# Editing a nanobody against the ALOXE3 PLAT domain

The target is the PLAT domain of human hydroperoxide isomerase ALOXE3.

Target sequence: AVYRLCVTTGPYLRAGTLDNISVTLVGTCGESPKQRLDRMGRDFAPGSVQKYKVRCTAELGELLLLRVHKERYAFFRKDSWYCSRICVTEPDGSVSHFPCYQWIEGYCTVELRPGTAR

Starting nanobody (both chains are numbered sequentially): EVQVVESGGGLVQPGGSLRLSCAASGFSFRDRYTIIAWYRQAPGNQHERVAIIDDEGRTDYRDSVKGRFTISRDNAKNTGYLQMNSLKSEDTAVYYCATIVWDDDNEYMKSWYWGQGTQVTVSS

The predicted pose of the binder on its target:
């Protein structure tokens, strides 16, 4: 099963991150693998909207949480990331919205709950 | 006011070389922790990161340019460089320099500054 993510980084000059960003999707029927989000482009630059895929061996059911893992990438200093939102298109085409609208500082894991905010 | 200006692009035959420059003003590489990165974009494609260098000279390269491109920096001149050798038609793109500059007073905050780009065209 393929889940498609659309990740929006805030438009502020300082919103971007160079850290490794990974996600785990948590559903009623299981969790996705921890998937590194890296298209080798302007990933998580300020104002960016980037699309990613998370491949699962089985469908996860109803999505309950989205874990966002912010971790060290190589030799860069840690930073803060302003994530606006993550949208997930499920294999059946339905869309789940995960509002964030917060600074994610340093190395940490943040859990996002489903909502209706864009 | 921070500015970033690329230069050194042009038309070159396959197998040729170009050296791109990325001149920064409004801050000093010596005074601020700064990452310099080169990106490129061909028409119809997303931006792709080509090379990146930290303040200690450690580098990372896109696989398709390893061994052909070399990123460097001269902190005294406030300038980054991308030496491009053995150029191929697939390297044709607008090349952008980004400087990512950390704040002195907030260790987690940094600003991304981009130039306007310099065209590199590789054709017979």
């Amino acid at each position: 099963a393929v889940y498609r993510l659309c990740v929006t980084t805030g438009p502020y000059l300082r919103a971007g991150t160079l850290d490794n960003i990974s996600v785990t999707l948590v559903g009623t029927c299981g969790e996705s693998p921890k998937q590194r989000l890296d298209r080798m482009g302007r990933d998580f630059a300020p104002g960016s909207v980037q699309k990613y895929k998370v491949r699962c061996t089985a469908e996860l059911g109803e999505l309950l949480l989205l874990r966002v893992h912010k971790e060290r990438y190589a030799f860069f200093r840690k930073d803060s990331w302003y994530c606006s939102r993550i949208c997930v298109t499920e294999p059946d085409g339905s869309v789940s919205h995960f509002p964030c609208y917060q600074w994610i500082e340093g190395y940490c894991t943040v859990e996002l709950r489903p909502g209706t905010a864009r | 006011e921070v500015q970033v200006v690329e230069s050194g692009g042009g038309l070159v035959q396959p197998g040729g070389s170009l050296r791109l420059s990325c001149a920064a003003s409004g801050f000093s590489f010596r005074d601020r922790y700064t990452i310099i990165a080169w990106y490129r974009q061909a028409p119809g494609n997303q931006h792709e990161r080509v090379a990146i260098i930290d303040d200690e000279g450690r580098t990372d390269y896109r696989d398709s340019v390893k061994g052909r491109f070399t990123i460097s920096r001269d902190n005294a001149k406030n300038t980054g460089y991308l030496q491009m050798n053995s150029l191929k038609s697939e390297d044709t793109a607008v090349y952008y320099c980004a400087t990512i500059v950390w704040d002195d007073d907030n260790e987690y905050m940094k600003s991304w500054y981009w130039g306007q780009g310099t065209q590199v065209t590789v054709s017979s």

All structures and outcomes here are computed rather than measured, with each edit's effect inferred from the predicted interface.

## Step 1: Glu107Pro + Met109Gly

Binder Glu107 only grazes target Lys78, while Met109 rests against target Arg14, Ser80 and Trp103. What do proline and glycine do in this stretch of CDR3?

Result: The modelled interface is about the same, and the starting design remains the current lead. Gly109 loses methionine's contacts, so they may be dispensable, or offset by new backbone hydrogen bonds nearby.

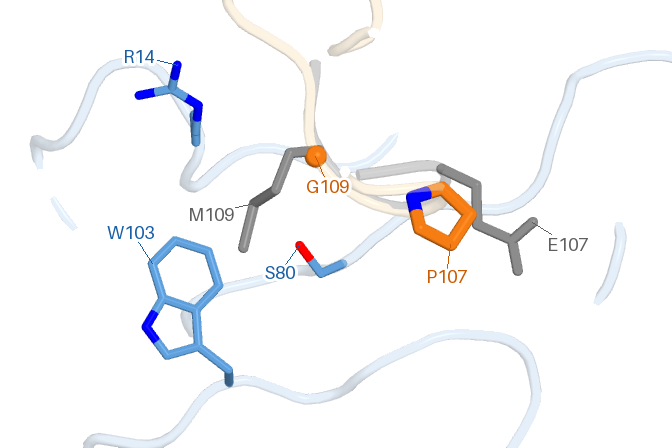
Glu107Pro + Met109Gly, with old side chains gray, new ones orange, and target Arg14, Ser80 and Trp103 blue. Here and below, any dashes link polar atoms that lie close in one sampled model; the text counts only contacts that most of the models share.

## Step 2: Arg32Ser + Asp54Asn + Tyr108Thr

In the binder, Arg32 (CDR1) has no steady contact, Asp54 (CDR2) touches target Phe75, and Tyr108 (CDR3) meets target Lys78, Asp79, Ser80 and Glu105. How do three small, neutral replacements fare?

Result: The modelled interface improves, making this the current lead. Asn54 hydrogen-bonds to the backbone of target Phe75, Thr108 adds a hydrogen bond to target Ser80, and Ser32 has no steady partner. Either new bond could contribute.

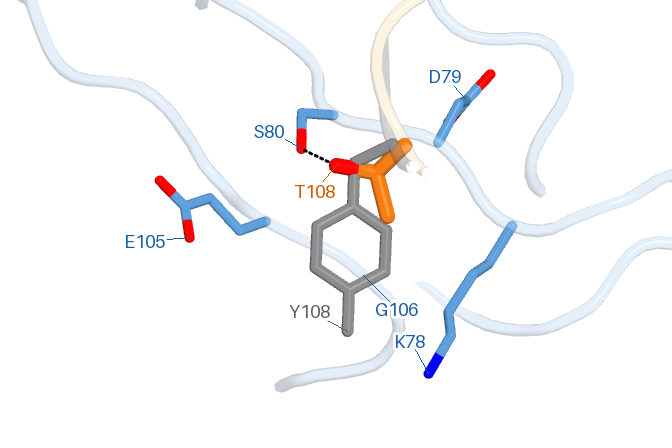
Tyr108Thr beside target Lys78, Asp79, Ser80 and Glu105.

## Step 3: Asp103Arg + Met109Val + Trp112Met

In CDR3, Asp103 forms a salt bridge with target Arg14, which Met109 also touches, and Trp112 covers target Gly16, Leu18, Ala45 and Pro46. What follows from a charge reversal and two smaller side chains?

Result: The modelled interface deteriorates sharply, and the edits are dropped. No reliable pose emerges. Repulsion from target Arg14 and loss of the large ring are plausible causes.

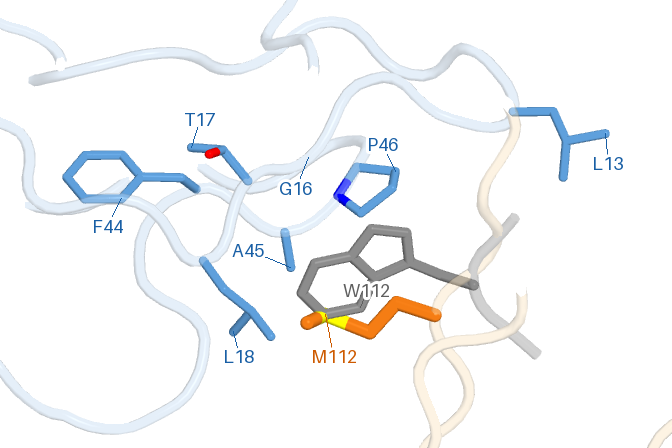
Trp112Met near target Gly16, Leu18, Ala45 and Pro46.

## Step 4: Trp102Asp + Met109Leu + Trp112Tyr

Binder Trp102 lies against target Leu18, Arg77 and Asp79 and hydrogen-bonds to the target's Lys78 backbone. What if it becomes acidic while binder Met109 and Trp112 change conservatively?

Result: The modelled interface deteriorates, so the current lead stays. Asp102 forms a salt bridge with target Arg77, but neither it nor Tyr112 retains the contact with target Leu18, and Leu109 loses target Ser80. Reduced packing may outweigh the new charge pair.

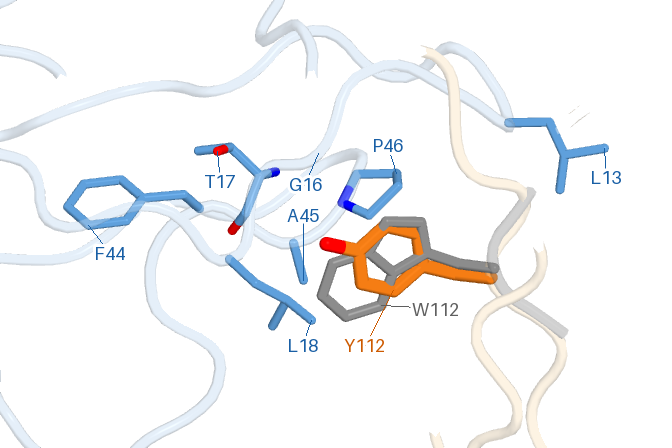
Trp112Tyr near target Gly16, Thr17, Leu18 and Pro46.

## Step 5: Arg58Leu + Lys110Glu

Arg58 in CDR2 touches target Phe75. Lys110 in CDR3 sits against target Asp79 and hydrogen-bonds to the target backbone at Arg14, Gly16 and Ser80. What happens without these positive charges?

Result: A large deterioration leaves the modelled interface without a dependable pose, and neither edit is kept. Glutamate cannot donate lysine's hydrogen bonds and may repel target Asp79, though its effect is not isolated.

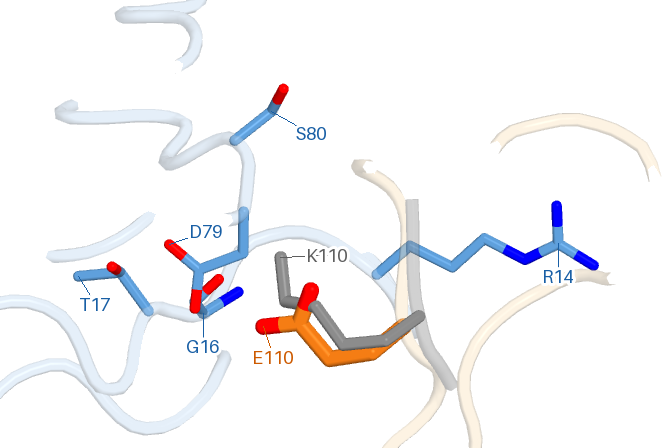
Lys110Glu among target Arg14, Gly16, Asp79 and Ser80.

## Step 6: Ser28Asp + Thr108Ser + Met109Phe

Ser28 in CDR1 has no steady partner. Binder Thr108 meets target Lys78, Asp79 and Ser80, and Met109 meets target Arg14, Ser80 and Trp103. How does this combination fare?

Result: The modelled interface deteriorates greatly, and the current lead stands. With no trustworthy pose, contacts cannot explain the loss.

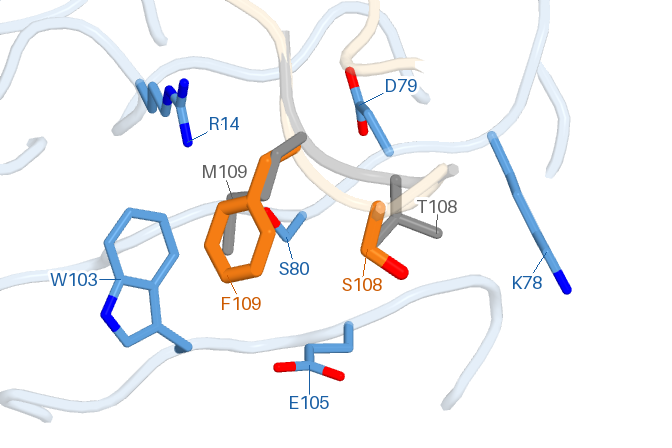
Thr108Ser + Met109Phe near target Arg14, Asp79, Ser80 and Trp103.

## Step 7: Thr108Tyr

Binder Thr108 hydrogen-bonds to target Ser80 through both backbone and side chain. What does restoring tyrosine alone do?

Result: The modelled interface holds about level, and Thr108 stays. Tyrosine keeps the backbone bond, loses the other and reaches target Glu105. This suggests that step 2 owed more to its other edits.

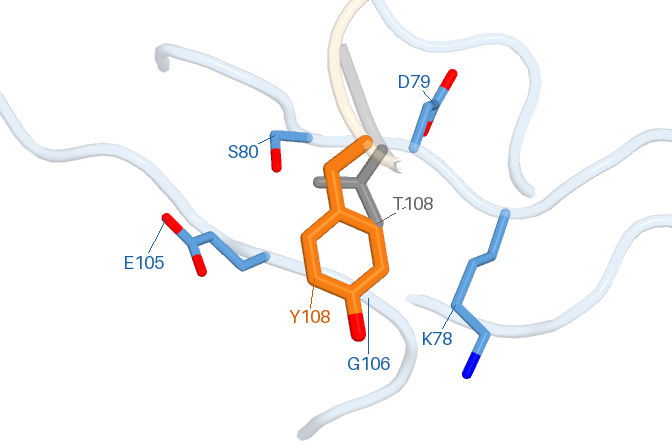
Thr108Tyr beside target Lys78, Asp79, Ser80 and Glu105.

## Step 8: Arg58Phe + Trp102Gln

Binder Arg58 touches only target Phe75, whereas Trp102 spans target Leu18 and Arg77 through Asp79. What if CDR2 gains an aromatic side chain and CDR3 loses one?

Result: The modelled interface improves greatly, and both edits enter the current lead. Phe58 nestles against target Ala74, Phe75 and Phe76, while Gln102 only brushes target Arg77. Binder Ile52 now reaches target Leu18. Phenylalanine probably suits the hydrophobic loop, but either edit could be responsible.

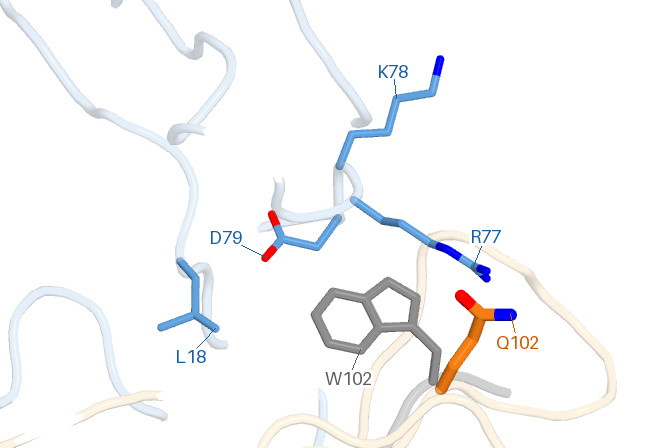
Trp102Gln near target Leu18, Arg77, Lys78 and Asp79.

## Step 9: Tyr33Pro

Tyr33 in CDR1 leans on target Arg77. How does proline behave here?

Result: The modelled interface deteriorates, so tyrosine is retained. Pro33 touches target Phe75 and Arg77, but binder Ile35 loses target Phe76 and binder Ile52 loses target Leu18. Proline's constrained backbone may shift the neighbouring packing.

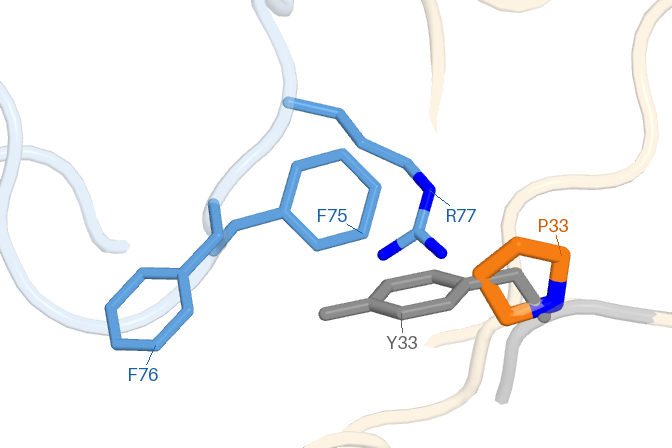
Tyr33Pro beside target Phe75, Phe76 and Arg77.

## Step 10: Glu56Asp + Phe58Arg + Gln102Trp

Glu56 in CDR2 has no steady contact, binder Phe58 covers target Ala74 through Phe76, and Gln102 skims target Arg77. What comes of shortening the first and reverting the others?

Result: The modelled interface deteriorates steeply, and the edits are discarded. Trp102 regains its contacts, Arg58 reaches only target Phe75, and Asp56 has no steady partner. This mirrors step 8, supporting the Phe58 and Gln102 pair.

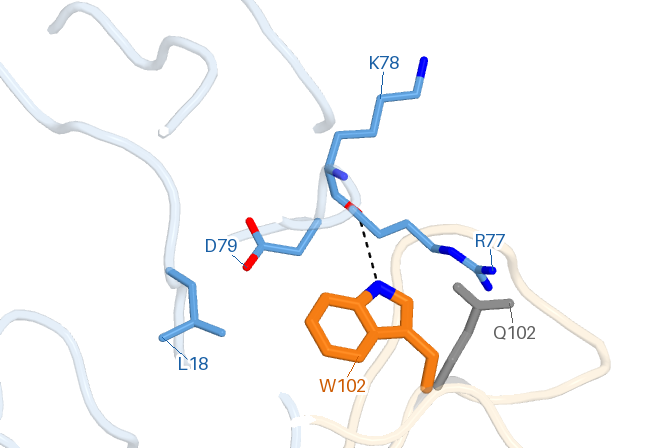
Gln102Trp near target Leu18, Arg77, Lys78 and Asp79.

## Step 11: Asp60Ile

Asp60 in CDR2 hydrogen-bonds to target Tyr73. What happens with a nonpolar side chain instead?

Result: The modelled interface improves, and Ile60 joins the current lead. It fits against target Tyr73 and Phe76, suggesting that these rings favor a hydrophobic neighbour over a charged one that is costly to bury.

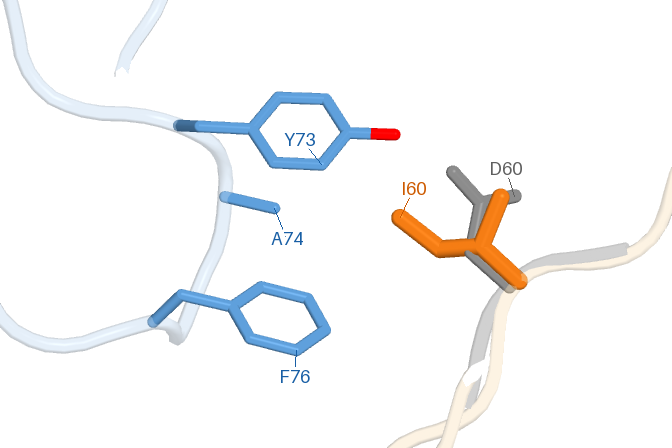
Asp60Ile beside target Tyr73, Ala74 and Phe76.

## Step 12: Tyr33Glu + Thr108Gln + Met109Phe

Binder Tyr33 touches target Arg77 and bonds to its backbone, while binder Thr108 and Met109 both meet target Ser80. What do an acid, an amide and a ring offer?

Result: The modelled interface deteriorates, leaving the current lead in place. Glu33 forms a salt bridge with target Arg77, Gln108 bonds to target Glu105, and Phe109 keeps methionine's partners. However, binder Phe58 loses target Ala74 and Phe76, which may matter more.

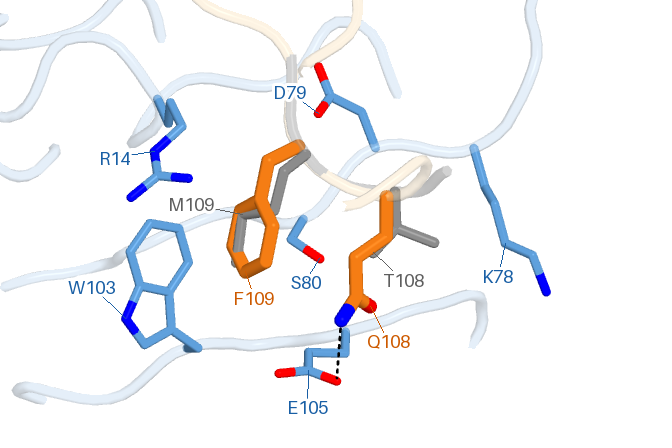
Thr108Gln + Met109Phe near target Arg14, Ser80, Trp103 and Glu105.

## Step 13: Asn54Asp

Binder Asn54 hydrogen-bonds to the backbone of target Phe75 and touches target Phe76. Does an acid of similar shape behave differently?

Result: The modelled interface deteriorates severely, so Asn54 stays. Aspartate still touches target Phe76 but loses the hydrogen bond, probably because it lacks the amide donor that a backbone carbonyl needs.

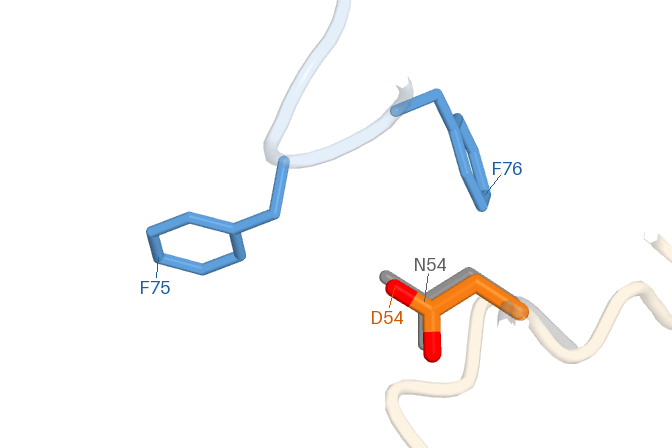
Asn54Asp beside target Phe75 and Phe76.

## Step 14: Tyr33Met + Ile35Tyr

In CDR1, Tyr33 bonds to the backbone of target Arg77, and Ile35 contacts target Leu18 and Phe76. What if the tyrosine moves along the loop?

Result: Little changes in the modelled interface, and the current lead is kept. Met33 still touches target Arg77, while Tyr35 preserves isoleucine's contacts and takes over the hydrogen bond, apparently compensating.

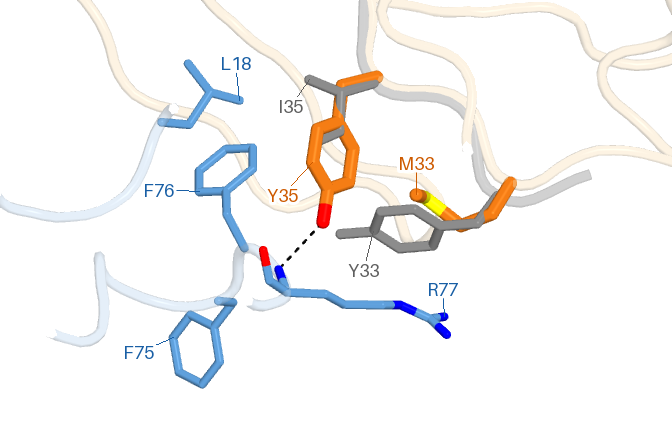
Tyr33Met + Ile35Tyr near target Leu18, Phe75, Phe76 and Arg77.

## The final design: Arg32Ser + Asp54Asn + Arg58Phe + Asp60Ile + Trp102Gln + Tyr108Thr

The best design comes from step 11, and its confidently modelled interface is far better than the starting one.

Final sequence: EVQVVESGGGLVQPGGSLRLSCAASGFSFRDSYTIIAWYRQAPGNQHERVAIINDEGFTIYRDSVKGRFTISRDNAKNTGYLQMNSLKSEDTAVYYCATIVQDDDNETMKSWYWGQGTQVTVSS

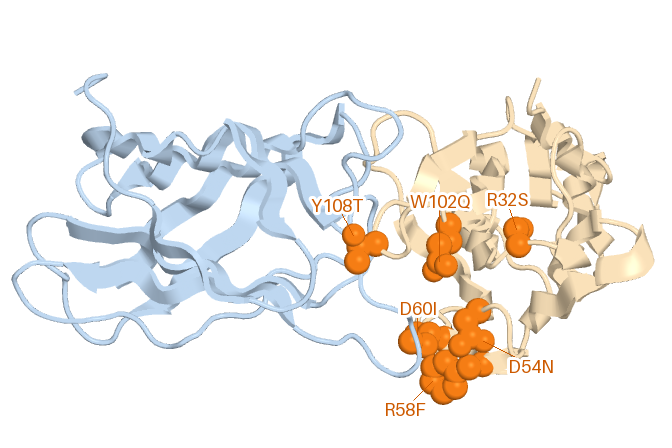
The final complex, with the target pale blue, the binder pale orange and changed side chains as orange spheres.

## What this target wants from a binder

The predictions favor a CDR2 matched to the target's aromatic loop, Tyr73 through Phe76. Single edits support a hydrogen-bond donor at binder position 54 and a hydrophobic side chain at 60. Phenylalanine at 58 is favored together with glutamine at 102.

In CDR3, the favored design keeps Asp103 against target Arg14, Lys110 beside target Asp79, and Trp112 across target Leu18 and Pro46, although none was edited alone. Binder position 108 accepts threonine or tyrosine, both preserving the backbone bond to target Ser80.

The predictions disfavor proline at binder position 33, aspartate at 54, and the combinations that reverse the charge at 103 or 110 or put phenylalanine at 109. Both designs that add salt bridges to target Arg77 fare worse, so a new charge pair seems a poor trade for lost hydrophobic packing.